# Fitting a minibinder to a terpene synthase

The binder covers a mostly helical surface on a metal-binding domain-containing terpene synthase from Cynara cardunculus var. scolymus. A long helix near the start of the target sequence offers hydrophobic patches among lysines and arginines, and neighboring helices extend the site.

Target sequence: MAYRSYYTKEMVKEYTRNLLTEAKWVKEGYIPTIEEHMSVTLVTCAYAMIIAKCYVHGHDSVTEDTFKWVSTYPPLVKASCLILRLMDDIATYKEEQERNHCASSIQCYMKQHGVSEEETREVFSKQVEDAWKVINQESLRPTDVPMPLLMPPINLARVCDELYSRGDDYNHAGKEMIHCIESLLVNPINL

The starting binder, with 63 residues and three helices: SLERAIEFFESLIERWSDGVSTDDIQRRFDDYVDDFPDDDDDDDVDELFIFAFRLIEFKRELR

Computed backbone of the complex, before any changes:
């Protein structure tokens, strides 16, 4: 039964659809609401696909239900994606303002609510804290997915926190995170 | 393969630049993805992930 192939194809199609939405936003000069932005960029941050790839090479308990679970963006997965999205956007905002590409979540929030960058950072920091509370709560509750299969989304959130909270040596944490994501997806041996 | 994916992306950029609808571009992505092998071989599944993440560079070309 080729369920890994089936669910991977569906995830890749969802990923490309959301990338096309981002490309359309850039072409049109459109700055979405924070809600529109997140509905697209939580997908294009690629964490759900990285988690799914960990399952391709991972634990013997992986089943079709495992792939269904990750693809629905359950609370644990969504919280992990949100932590990445918010922390990366906070860390890279100034550098990305110099480039002509899709609006960041900070830019979208500032425009929508008429608030400063500092106010937006405070809101996003609170949302990151709340996402960690979700991860902590969900890690103590058995789900239909065996506990070892909950570790990829937990560990990716921990890696994200590690990279973005370091000092001088990681001033380009956003670029390092992108390279890490590419390495995890291009090199199947390094899972 | 990587060369095949690059050729696909270049063709898509031309169609996007020519004003082809977003729906048509999405259909071409879907058709390309559906053409990958329908098996659970680790290498075949990994090729799907590689294709998806090569889009990081591709999205700069869609501007």
């Amino acid at each position: 039964m080729a369920y890994r192939s089936y669910y991977t194809k569906e995830m890749v199609k969802e990923y490309t659809r959301n990338l096309l939405t981002e490309a359309k936003w850039v072409k049109e000069g459109y700055i979405p609401t924070i809600e529109e932005h997140m509905s697209v960029t939580l997908v294009t941050c690629a964490y759900a696909m990285i988690i799914a790839k960990c399952y391709v090479h991972g634990h013997d308990s992986v089943t079709e239900d495992t792939f269904k679970w990750v693809s629905t963006y359950p609370p644990l997965v969504k919280a992990s994606c949100l932590i990445l999205r918010l922390m990366d956007d906070i860390a890279t905002y100034k550098e990305e303002q110099e480039r002509n590409h899709c609006a960041s979540s900070i830019q979208c929030y500032m425009k929508q609510h008429g608030v400063s960058e500092e106010e937006t950072r405070e809101v996003f920091s609170k949302q990151v804290e709340d996402a960690w509370k979700v991860i902590n709560q969900e890690s103590l509750r058995p789900t239909d997915v065996p506990m070892p299969l909950l570790m990829p989304p937990i560990n990716l959130a921990r890696v994200c926190d590690e990279l973005y909270s370091r000092g001088d040596d990681y001033n380009h944490a956003g670029k390092e995170m992108i390279h890490c994501i590419e390495s995890l997806l291009v090199n199947p041996i390094n899972l | 393969s990587l060369e095949r994916a690059i050729e696909f992306f270049e063709s898509l950029i031309e169609r996007w630049s020519d004003g082809v609808s977003t729906d048509d571009i999405q259909r071409r992505f879907d058709d390309y993805v559906d053409d990958f092998p329908d098996d659970d071989d680790d290498d075949d599944v990994d090729e799907l992930f590689i294709f998806a993440f090569r889009l990081i560079e591709f999205k700069r070309e869609l501007r």

All structures and binding outcomes here come from computation, not measurement. Each design is made from the running best and compared with it.

## Helix 2 and the binder's tail

What does V33I do to the starting design?

It is predicted to strengthen binding. On helix 2, Val33 rests against target Lys9 and Lys13. Isoleucine keeps both contacts and also reaches target Val12, so its extra carbon probably fills a hydrophobic gap. Binder Gln26 gains hydrogen bonds to target Thr16 and the Arg17 backbone. This design becomes the running best.

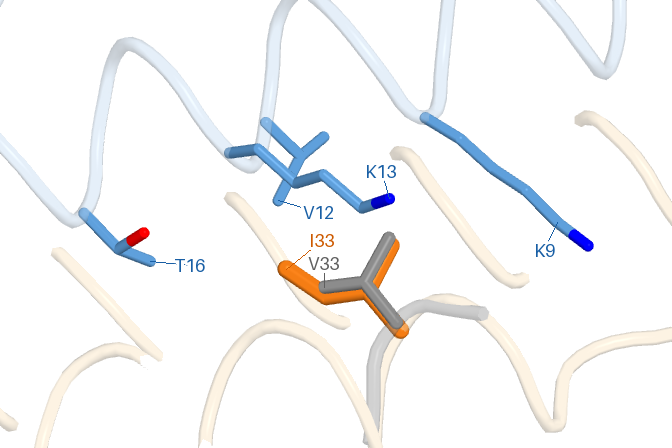
V33I, with the old side chain gray, the new one orange, and target Lys9, Val12, Lys13 and Thr16 blue. These views use one predicted model apiece and draw its polar contacts as dashes; the text goes by what most predictions agree on, which may be fewer bonds.

How does I25Q+R63Q fare?

Computed binding goes down sharply. Gln25 meets target Leu20 as Ile25 does, but a polar amide is probably a poorer partner for leucine. At the binder's tail, Gln63 settles against target His101, which Arg63 only grazes. Binder Gln26 loses its hydrogen bonds. Neither substitution can be blamed alone, and both are dropped.

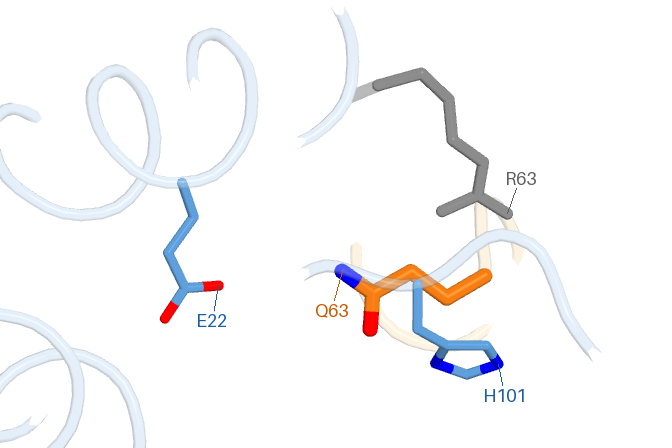
R63Q near target Glu22 and His101, with the old binder laid onto the new pose.

And I25Y+R63Q?

This pair is predicted to weaken binding. Tyr25 still contacts target Leu20, while Gln63 touches target His101 and hydrogen-bonds through its backbone to target Arg99. Contacts are also gained elsewhere, so they do not explain the decline. The running best stands.

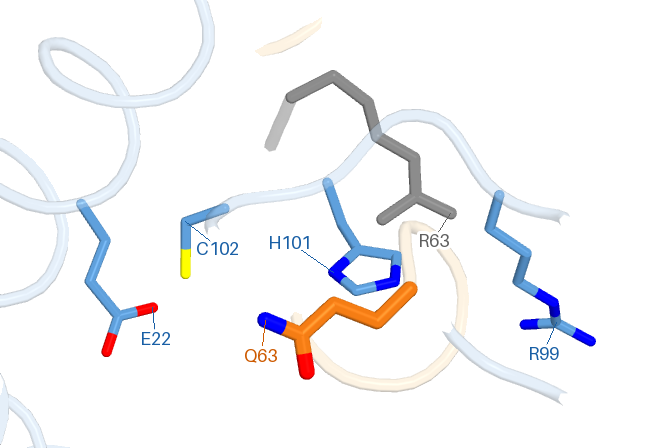
R63Q near target Glu22, Arg99, His101 and Cys102, with the old binder overlaid on the new pose.

## The edges and middle of the interface

What follows from D39R+E57N?

Computed binding is about unchanged, and the pair is not kept. Binder loop position 39 only brushes target Ala2 and Ser5 with either charge. On helix 3, Glu57 has no steady partner, and Asn57 scarcely reaches target Glu182. Both positions appear peripheral.

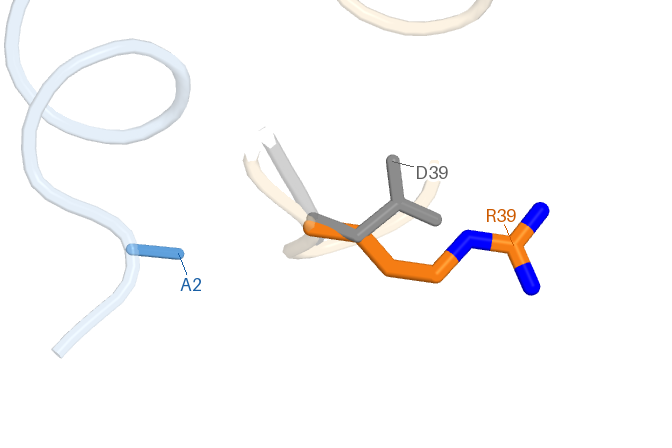
D39R beside target Ala2.

How does the complex respond to F29Q+R63Q?

The pair is predicted to destabilize the complex and is set aside. On helix 2, Phe29 lies against target Thr16 and Leu20, which Gln29 hardly touches. Losing the ring's broad hydrophobic face plausibly costs more than Gln63 recovers by hydrogen-bonding to target His101, though R63Q could itself contribute. Binder Gln26 again loses its hydrogen bonds.

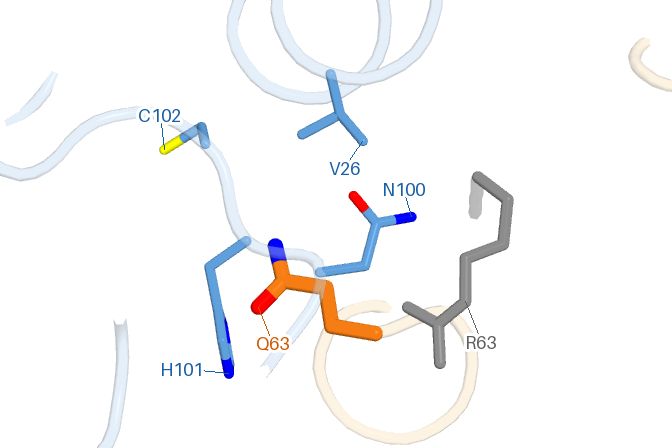
R63Q near target Val26, Asn100, His101 and Cys102, with the old binder superimposed on the new pose.

What is the effect of W16Y+L55R?

It is predicted to impair binding severely. On helix 1, Trp16 spans target Ala23, Lys24 and Lys27; the smaller tyrosine gives up Ala23 and a backbone hydrogen bond to Lys27. On helix 3, Leu55 covers target Tyr15 and Thr16, whereas Arg55 turns to target Glu22 and the Thr44 backbone. The binder also sits differently, perhaps because a long, charged side chain fits poorly in leucine's place. Neither substitution is kept.

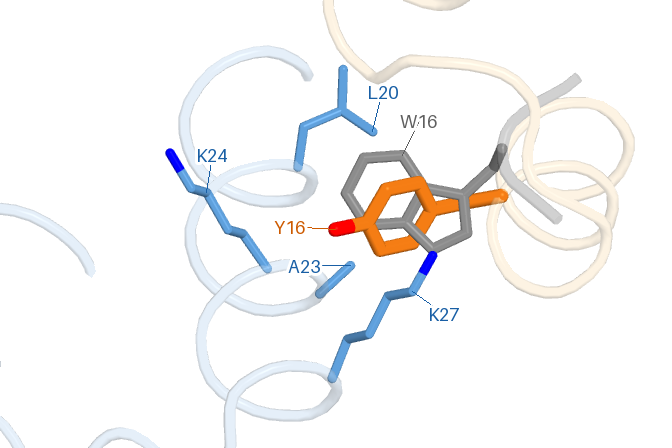
W16Y with target Leu20, Ala23, Lys24 and Lys27.

## Along helix 3

Where does V45L+I56R lead?

Computed binding goes up. Leu45 retains valine's contacts with target Ser5 and Val56 and extends to Arg4. Ile56 only skims target Tyr15 and Leu185, but Arg56 lies against Tyr15, hydrogen-bonds to it and forms a salt bridge with target Glu182. Binder Arg60 also pairs with that glutamate. Longer reach may help at either position, and both substitutions join V33I in the running best.

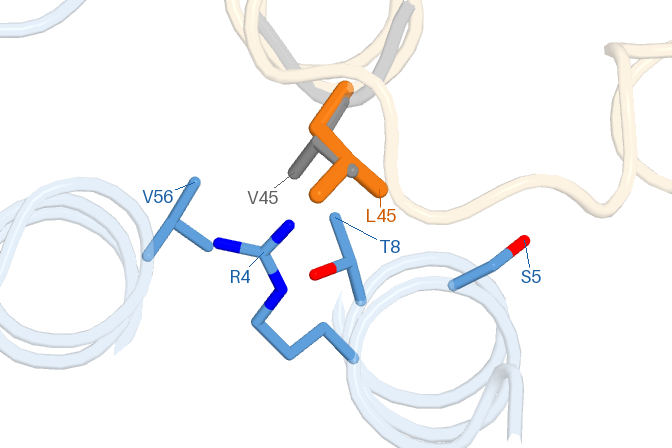
V45L among target Arg4, Ser5, Thr8 and Val56.

What happens with K59V?

Predicted binding holds about level. Binder Lys59 contacts target Leu19 and forms a salt bridge with target Glu22. Valine keeps only Leu19, but binder Arg63 takes over the pairing with Glu22, which may compensate. The running best retains lysine.

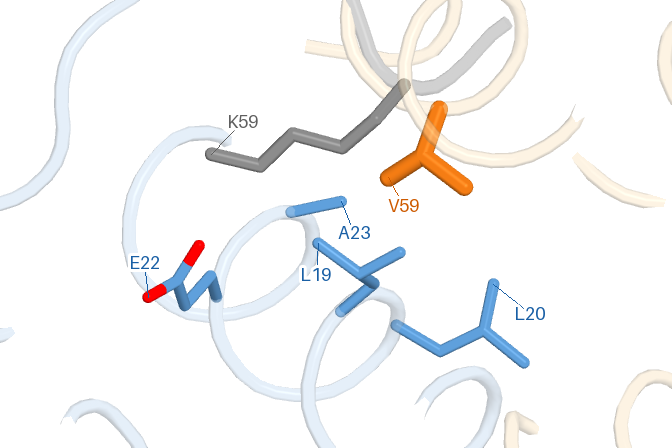
K59V facing target Leu19, Leu20, Glu22 and Ala23.

What about F8V+K59N?

This design is predicted to weaken binding greatly and is discarded. Short, polar Asn59 loses the salt bridge to target Glu22 and nearly all contact with target Leu19. Position 8 on helix 1 has no steady target contact before or after, but shrinking its phenylalanine could disturb the binder's own core. The two effects cannot be separated.

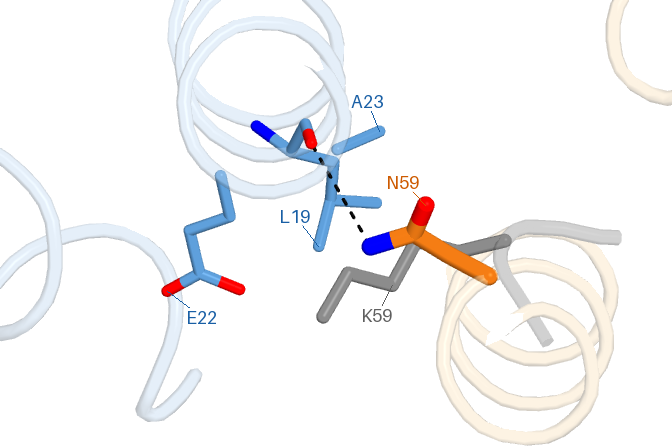
K59N opposite target Leu19, Glu22 and Ala23.

How does F53G+L55A compare with the running best?

It is predicted to stabilize the complex and is carried forward. Phe53 contacts target Glu182, Leu185 and Val186, and Leu55 contacts target Tyr15, Thr16 and Leu19; their small replacements hardly reach the surface. Binder Arg56 also loses its salt bridge, so local contacts do not explain the gain. Farther away, binder Thr22 meets target Lys24, while binder Gln26 and Asp40 regain hydrogen bonds to target Thr16 and the Tyr3 backbone, respectively. Less bulk may let the whole binder seat better.

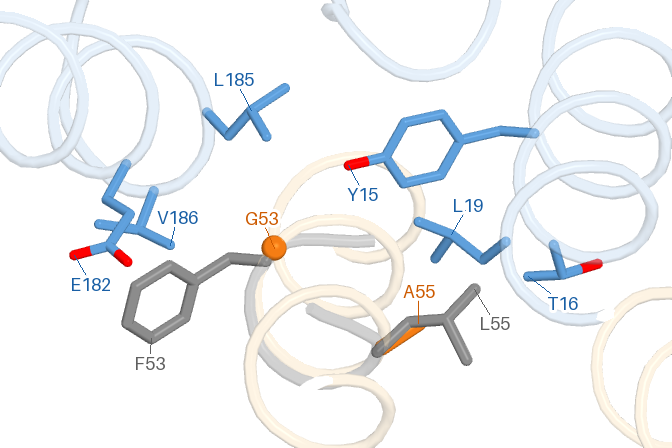
F53G+L55A with target Tyr15, Thr16, Leu19, Glu182, Leu185 and Val186.

What does R63S do, just beyond the helix?

Computed binding stays about the same. Arginine and serine alike only graze target Asn100, suggesting that the binder's last side chain contributes little here. Arg63 remains.

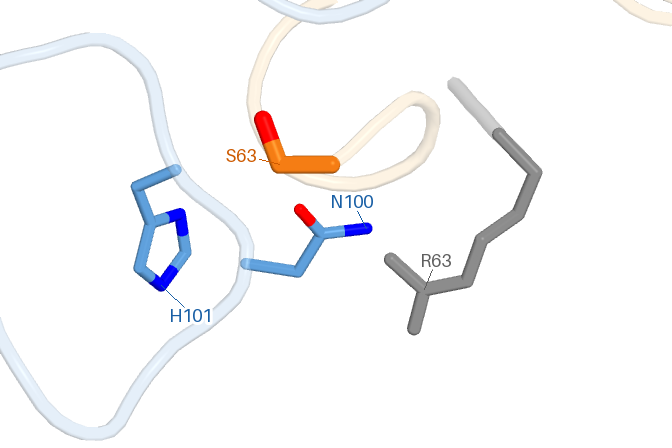
R63S near target Asn100 and His101.

What comes of I25L+I50Y?

The pair is predicted to leave binding much as it is. Leu25 preserves the hydrophobic contact with target Leu20, and Tyr50 rests on target Val186 as Ile50 does. Binder Phe49 gains target Ala52, but binder Glu57 approaches the like-charged target Glu182, possibly offsetting that. Both isoleucines stay.

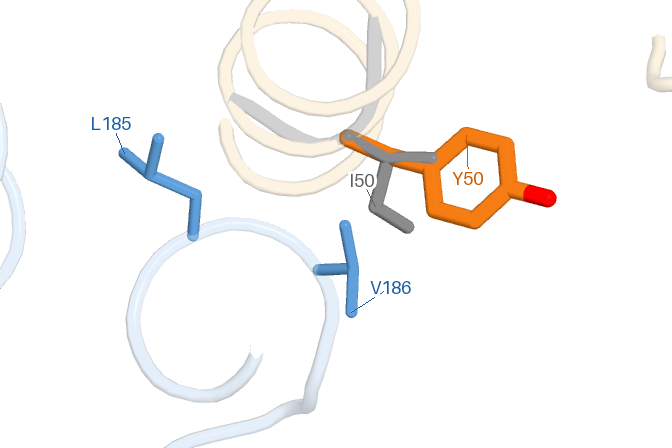
I50Y beside target Leu185 and Val186.

How does D42E+R56A turn out?

Computed binding shows no clear change, so the running best stands. At the start of helix 3, the longer Glu42 leans on target Val56, which Asp42 only brushes. Ala56 gives up arginine's hydrogen bonds to target Tyr15 and the Thr44 backbone, yet sits against Tyr15 and Glu182. Those bonds may be dispensable, or the new packing may balance their loss.

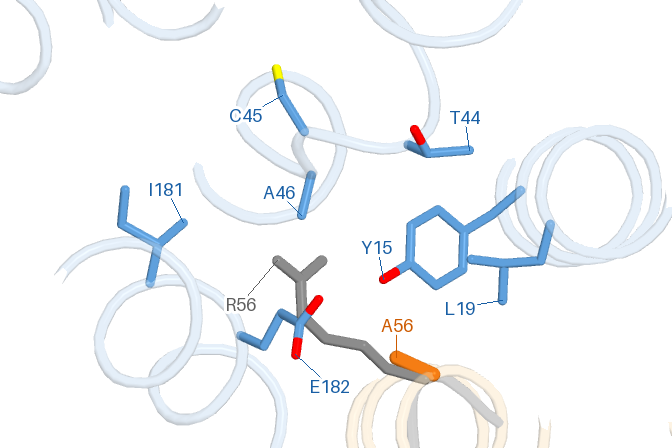
R56A amid target residues including Tyr15, Thr44, Ile181 and Glu182.

## The binder's loops

What results from G19W+D40M?

The pair is predicted to impair binding and is not adopted. Binder Asp40 hydrogen-bonds to the backbone of target Tyr3, Arg4 and Ser5, where a helix begins and exposed amides suit a carboxylate. Methionine's side chain cannot cap a helix this way and lies against target Ser5 and Lys9 instead. In the other loop, Gly19 grazes target Lys27, whereas Trp19 finds no steady partner, and binder Trp16 loses its packing against target Ala23 and Lys27. Either loop could be responsible.

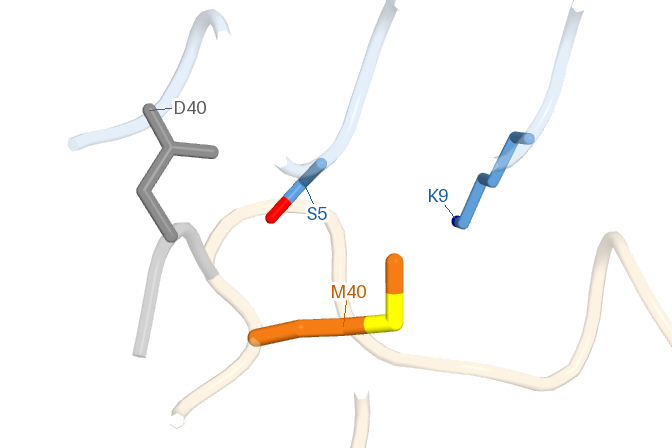
D40M near target Ser5 and Lys9, with the old binder laid onto the new pose.

And D40N by itself?

Predicted binding is essentially unchanged. Asn40 still rests against target Ala2 and Arg4, and trades aspartate's hydrogen bonds for bonding to the target's Met1 backbone. A small polar group therefore seems sufficient, even without a charge. Asp40 is retained.

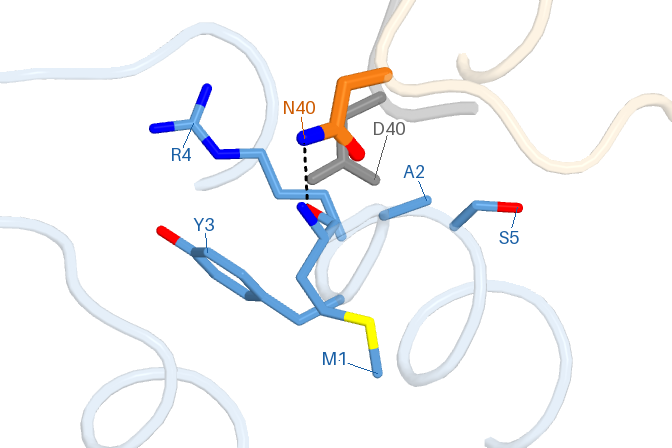
D40N with target Met1, Ala2, Tyr3, Arg4 and Ser5.

## The whole interface

The best design carries V33I+V45L+F53G+L55A+I56R and is predicted to bind far more strongly than the start.

Its sequence: SLERAIEFFESLIERWSDGVSTDDIQRRFDDYIDDFPDDDDDDDLDELFIFAGRAREFKRELR

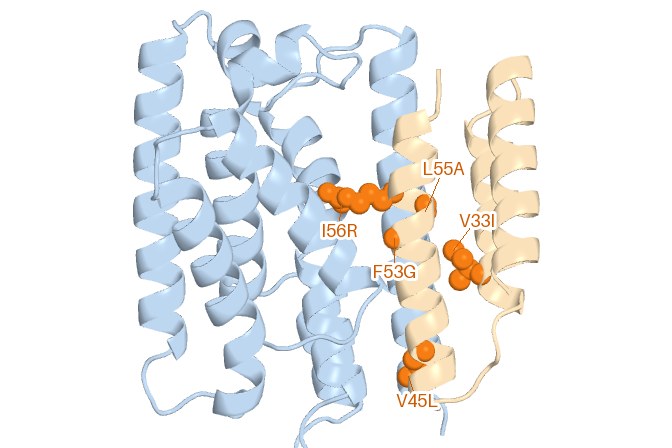
The final complex, with the target pale blue, the binder pale orange and side chains that differ from the start as orange spheres.

The predictions favor a hydrophobic strip along the target's long helix. Binder Trp16 covers target Ala23 and Lys27, binder Ile25 and Phe29 share target Leu20, and binder Ile33 reaches target Val12. Only V33I shows a benefit in isolation. On helix 3, the favored arrangement has Leu45 and Phe49 against target Val56, with small residues at 53 and 55 taken together.

Polar contacts surround this packing. Binder Gln26 bonds to target Thr16, binder Asp34 and Asp38 pair with target Lys13 and Lys9, and binder Arg60 pairs with target Glu182. The predictions accept aspartate or asparagine at binder position 40, and lysine or valine at 59, both of which reach target Leu19. Binder Arg56 appears replaceable, at least alongside D42E.

The predictions disfavor designs that put glutamine at binder positions 25 or 29, tyrosine at 25, arginine at 55 or asparagine at 59. The same holds for those that shrink Phe8 or Trp16, put bulky hydrophobic residues at 19 and 40, or carry R63Q. Each of these cautions comes from paired substitutions, so it applies most firmly to the combinations tried.